# Side-chain changes in a nanobody against a Kytococcus PKD domain-containing protein

The target is a PKD domain-containing protein from Kytococcus.

Target sequence: MCTEAEIKCDTAPGDGPWMVIARRELLTEDDSVQSTWEEIGSTCFPEAIPGRSGQVADARIAKAFTVTKFALPVPATDPPRADPLVNKPVYFTTDFAEAGYESGEIRTIPPGQMLGRDLKIVPELKNITYDYGDGTTHGPTTNTGAPYPDGTITHTYETTDPVQPRITATYTGRYSLDGGPWRPLGIDVEVTGNPITLTPTEYTTELVQPPT

Starting nanobody, numbered sequentially along the chain: QVQLQESGGGLVQPGSSLRLSCAASGFTFSDYSMHWVRQAPGKGPEWVSIISGYNNARNYATSVKGRFSISRDNPSKTLYLQMNSLRPEDSAVYYCARDRYPDGELFWDGDDIDYRGQGTQVTVSS

Co-folded model of the target and the binder:
């Protein structure tokens, strides 16, 4: 018994899927008797059709990379306090969360998830962008920052309004299919980490009597 | 039941900007990647963009890269598409769509999108 799959590109409006993947059983060896078509799924990317095992389109590899749980970039500041002084520089650095795939960490996707193919991907950090939370940004840059005095990623807040700085990392990467040569993915994926909250504050100076 | 409702479409001139929204309900929004897909009259659907729920990882079709920006707000269960420098070829019905699989999972059978909204019309005319 042979199974044949067919993509039905249905452009009609409605609640249904974009494209319908259907199959039927061929009930005789000469295909003269066939079951009715049975809907088994839908896709906007027909290159992943059942019955085409061993075919892997660039779009599926790109999706596998895009949905990877990358390590999130996290801003850190020097001074390491949530209430930096207005009109004084804050030094920013980029940390990465412990969870998730880091630059250089190989992810292996088993054949059951890639149409019978063994896919390995490796993220590569391309650049980062600092969003200071007050409408200003710095980047793209490869500079992950440093604390005082050597750091060059600095920002000065001029008001006491709370801000939520965050970092966006841009990943590119490489892949290997079935143990083959590593090839560039040819795509960039932006990953935005969780913000921190800073509430800049004004320093006031008062003359106080010495304790007695 | 999963519901997706797009809004923000309209008639605009070339070079204009437009922001689409999609309100989601009936599922754990933050667990799923979301897509924008568009369909022009007489053409098949064209994938536009994806954003993951886990870390807001984003990717775009080459035809829109640099002009369109996808974003999401998980607390309000809302997906956005900021469209800048609009061109007549961007005219289409735009659909918000849910990826069938939770973030980090893939399935080989080609079922990448399981639900979509009713669509919102974008028309860019000179």

All structures and effects here are computed predictions, and none has been confirmed by experiment.

## Y54->D, F107->D and W108->H

The mutant carrying Y54->D, F107->D and W108->H ranks better than the starting design. In CDR2, Y54 rests against target K69, which D54 only grazes. In CDR3, D107 and H108 sit lightly by target Q113, where W108 was packed.

The nanobody also shifts: its I50 settles on target T66, and its N56 meets target L72 and pairs backbones with T192, while its D112 loses a salt bridge to target K63. The closer CDR2 fit may explain the gain, though no single change can be credited. This mutant becomes the baseline.

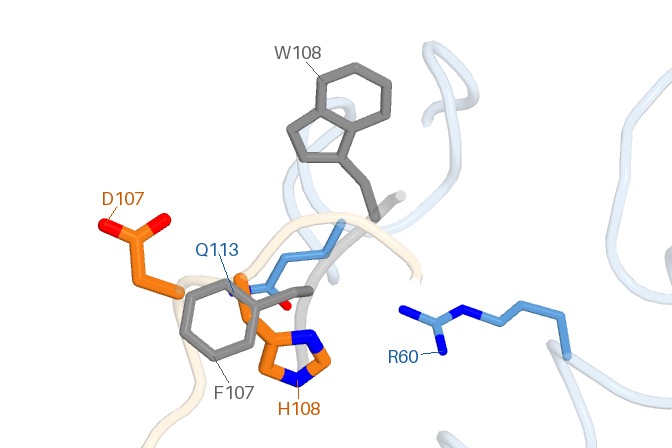
W108->H and F107->D near target R60 and Q113, with the old binder laid onto the new pose, old side chains gray, new ones orange and target residues blue. Dashes in these pictures mark polar contacts in a single prediction; some don't hold up in repeat predictions, and the text doesn't count them.

## R58->K and D107->T

Combining R58->K with D107->T is predicted to be very damaging. Baseline R58 pairs its backbone with target E190 and hydrogen-bonds to T192, whereas D107 only brushes target Q113. The mutant has no reliable placement. Lysine keeps the charge but lacks arginine's branched hydrogen-bonding group, so I suspect position 58.

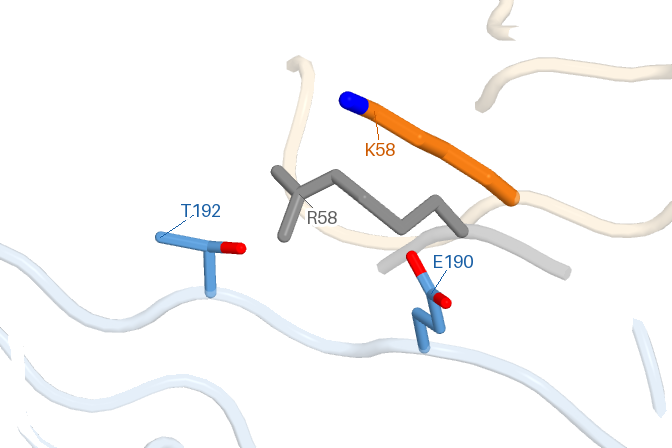
R58->K beside target E190 and T192.

## N56->R, R58->L and D99->G

With N56->R, R58->L and D99->G, the nanobody comes out far behind in the prediction. N56 and R58 hold the target strand at T192 and E190, and D99 forms a salt bridge with helical target K63. Glycine cannot make that bridge, and leucine offers no side-chain hydrogen bond. With no dependable model of the mutant complex, the blame cannot be divided.

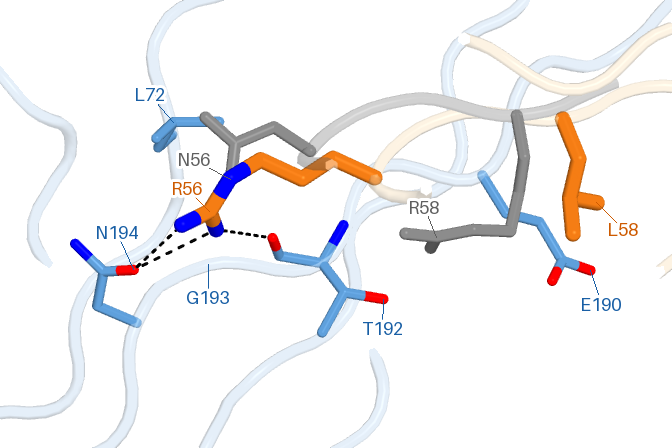
N56->R and R58->L with target L72, E190 and T192 to N194.

## N56->I and D107->S

The pair N56->I and D107->S underperforms in silico. I56 retains both the contact with target L72 and the backbone bond to T192, so neither requires asparagine. The binder shifts, gaining hydrogen bonds from its S107 backbone to target R60 and from its H108 to the backbone of target G112. Its W47, however, leaves target F45, and that lost aromatic packing may outweigh the new bonds.

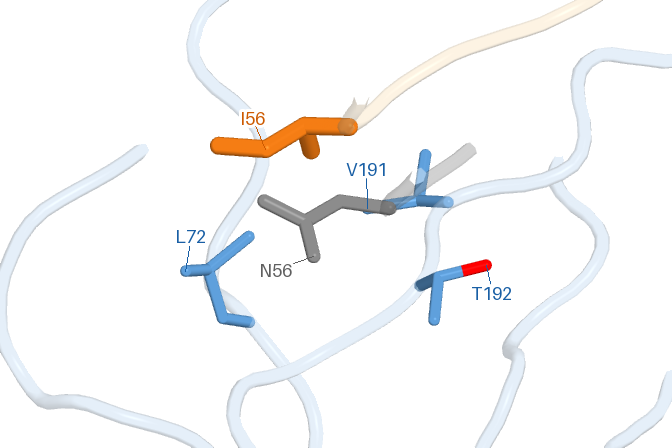
N56->I among target L72, V191 and T192.

## R58->Y and D103->K

For R58->Y with D103->K, the predicted effect is strongly negative, and no convincing complex emerges. A rigid ring replaces the arginine at target E190 and T192, and a positive charge replaces the acid near target K69. Poor fit on the strand and charge repulsion are both plausible causes.

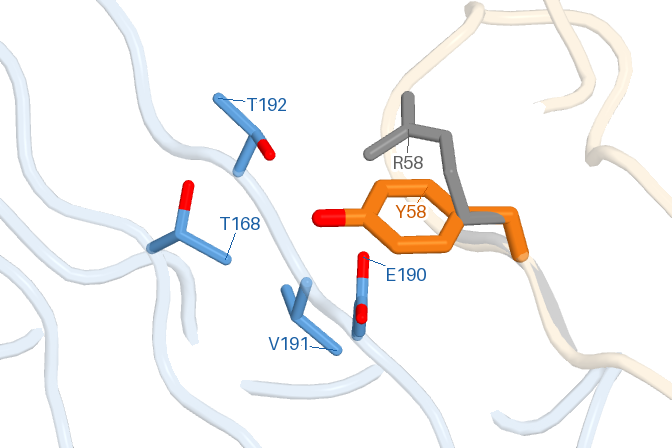
R58->Y, overlaid on the baseline pose, with target T168 and E190 to T192.

## D54->F, A57->E and I113->V

Together, D54->F, A57->E and I113->V rank far worse. Baseline A57 lies close to target T66 and V189 to V191, where glutamate could be crowded or repelled by E190. The other changes remove the acid near target K69 and shorten a side chain resting on target C44 and F45. The mutant's placement is too uncertain to separate these effects.

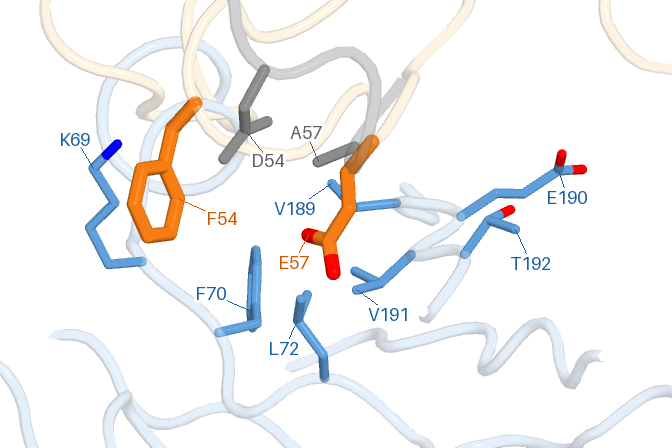
A57->E and D54->F, overlaid on the baseline pose, with target K69, F70, L72 and V189 to T192.

## I50->D and D54->L

The I50->D, D54->L mutant falls far behind in the prediction and finds no settled orientation. Baseline I50 lies against target T66, where burying an aspartate would probably be costly. Leucine at 54 also gives up any charge attraction to target K69.

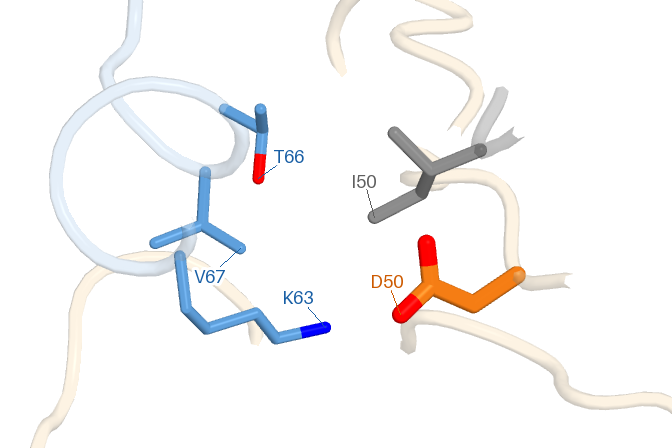
I50->D facing target K63, T66 and V67.

## A57->D and Y115->F

A57->D plus Y115->F is predicted to be severely damaging, leaving no trustworthy complex. Phenylalanine keeps the ring that Y115 lays on target D15 and G16, losing only the hydroxyl. The likelier culprit is therefore the acid at 57, beside target V189 and E190, although it is not tested alone.

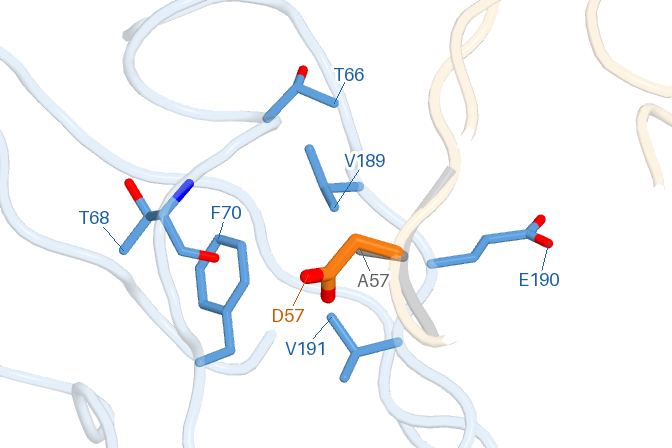
A57->D, overlaid on the baseline pose, with target T66, T68, F70 and V189 to V191.

## I50->M, A57->I and L106->T

With I50->M, A57->I and L106->T, the mutant underperforms badly in silico and cannot be placed with confidence. The changes reshape the contact with target T66, enlarge residue 57 and alter a residue whose backbone bonds to target Q113. Isoleucine is uncharged, so bulk alone may be a problem at 57, though the other changes could be responsible.

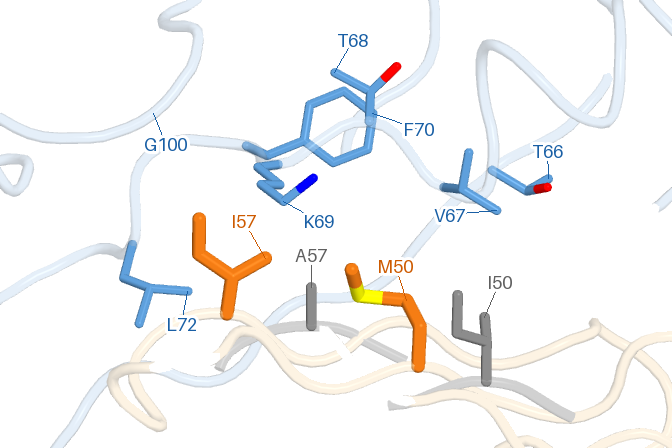
A57->I and I50->M with target T66 to F70 and L72.

## R58->S and D111->R

Pairing R58->S with D111->R has a large negative predicted effect. Serine has little of arginine's reach along target E190 and T192, and the charge reverses where binder D111 meets target G41. As with the lysine, leucine and tyrosine mutants at 58, the binding mode is unresolved. That pattern argues for arginine, although each replacement comes with other changes.

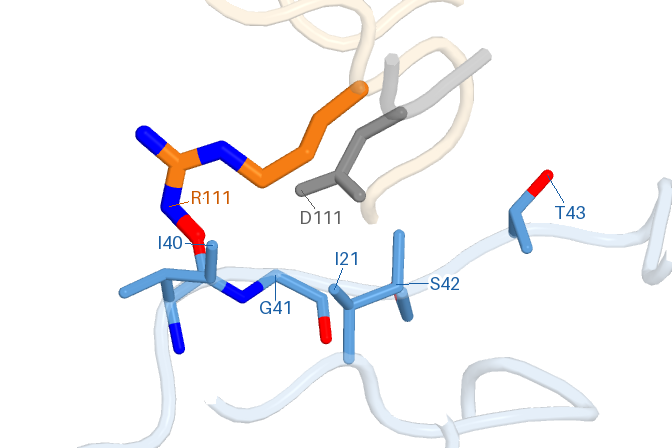
D111->R near target I21 and I40 to T43.

## N56->Y and Y115->A

The mutant with N56->Y and Y115->A ranks far worse and has no well-defined position on the target. Alanine removes the ring that covers target D15 and G16, while tyrosine at 56 may fit poorly by target L72 and T192. Either could account for the drop.

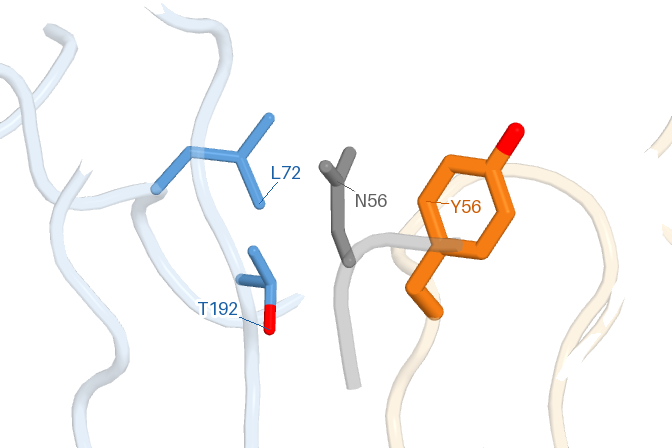
N56->Y beside target L72 and T192.

## N56->H and H108->W

N56->H with H108->W comes out ahead in the prediction. H56 keeps the contact with target L72 and the backbone pairing with T192, and adds a hydrogen bond to the T192 backbone. Where H108 only skims target R60 and Q113, the restored tryptophan bonds to R60 through its own backbone, and binder L106 now nestles against Q113.

Both loops seem to fit more closely, so either change may drive the gain. Both pass into the new baseline.

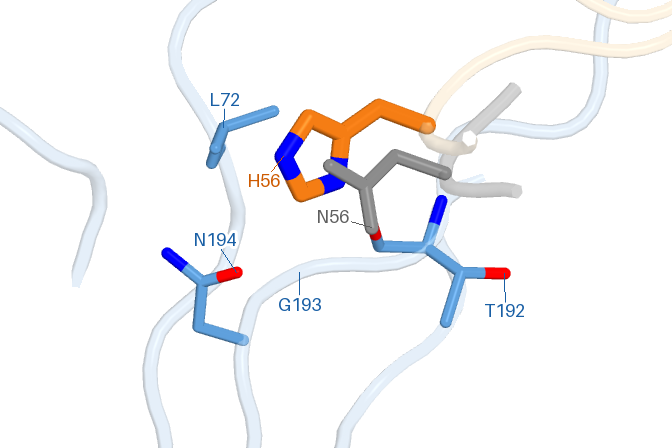
N56->H with target L72 and T192 to N194.

## S33->H

On its own, S33->H outperforms the baseline in silico. This CDR1 serine hardly reaches V67 on the target helix, whereas the histidine ring lies against it, apparently filling a gap. Elsewhere, binder N59 gains a hydrogen bond to target T66 and binder D103 a salt bridge to target K69, while binder L106 loses its packing against target Q113. H33 joins the baseline.

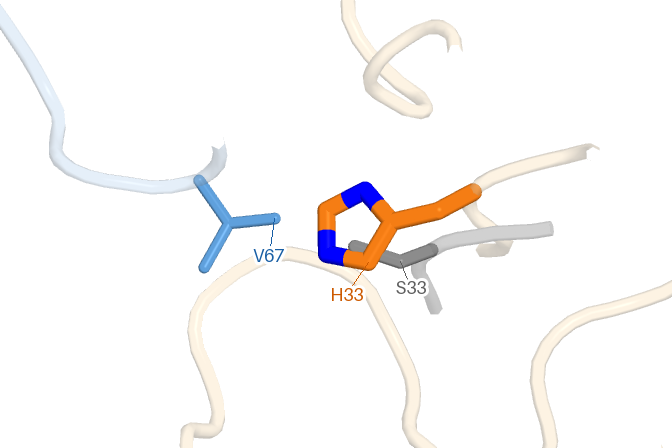
S33->H next to target V67.

## D54->R

The single change D54->R is predicted to be highly damaging. In the current baseline, D54 forms a salt bridge with target K69, but arginine finds no lasting partner. The binder shifts, and although its A57 now presses on target T66, its D103 also loses its bridge to K69. The natural reading is that this lysine favors acidic neighbors and repels a basic one.

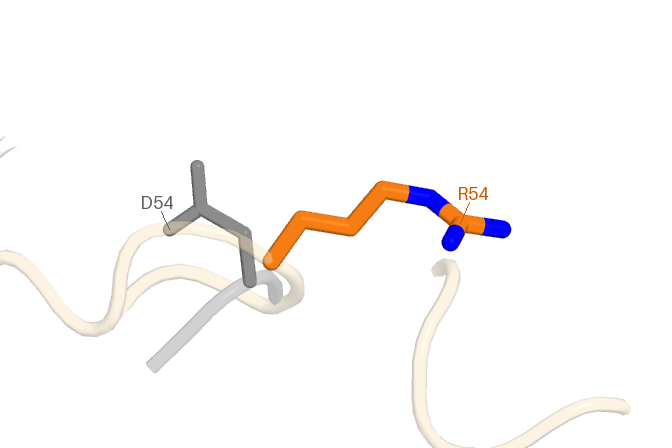
D54->R, with the old binder laid onto the new pose and no target residue near enough to draw.

## I50->T, R100->Y and Y101->Q

The combination of I50->T, R100->Y and Y101->Q is predicted to be tolerated, ranking about level with the baseline. Threonine, beta-branched like isoleucine, preserves the contact with target T66. Neither residue at 100 engages the target consistently, and Q101 loses only a glancing contact with target K63. The binder shifts and its L106 backbone gains a hydrogen bond to target Q113, without net benefit, so the baseline stands.

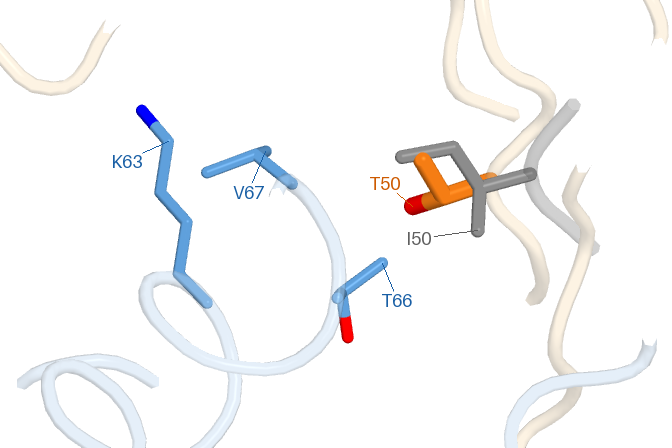
I50->T facing target K63, T66 and V67.

## The design with S33->H, Y54->D, N56->H and F107->D

The best design overall carries S33->H, Y54->D, N56->H and F107->D, with tryptophan back at 108. It ranks far better than the start, and its interface is confidently predicted.

Final sequence: QVQLQESGGGLVQPGSSLRLSCAASGFTFSDYHMHWVRQAPGKGPEWVSIISGDNHARNYATSVKGRFSISRDNPSKTLYLQMNSLRPEDSAVYYCARDRYPDGELDWDGDDIDYRGQGTQVTVSS

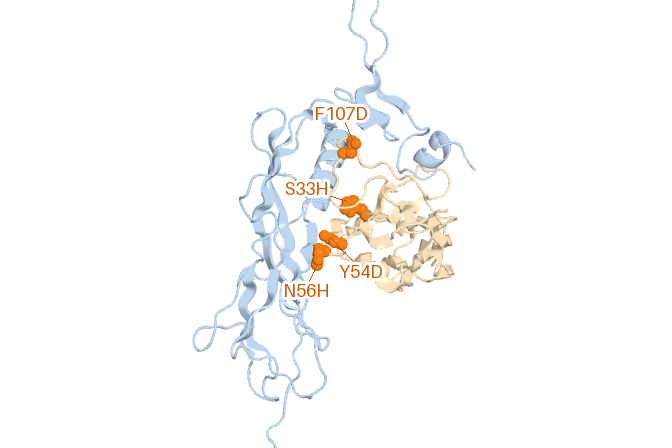
The whole final complex, with the target pale blue, the binder pale orange and side chains that differ from the start as orange spheres.

The predictions favor a CDR2 that pairs backbones with the target strand at E190 and T192, using histidine at 56, a small alanine at 57 and arginine at 58. Against the target helix, they favor binder H33 on V67 and a beta-branched isoleucine or threonine at 50 on T66, which binder N59 also hydrogen-bonds.

Complementary charges surround this core: binder D54 and D103 meet target K69, binder D99 meets target K63, and framework K65 meets target D188. In CDR3, L106 covers target A64 and the large W108 ring lies on target R60, M114 and L115, while positions 100 and 101 appear permissive.

The clearest thing to avoid is a positive charge at 54. Mutants that replace R58, enlarge or acidify A57, put an acid at 50, or remove the acid at 99 or 103 also rank far worse, though those cautions rest on changes made in combination.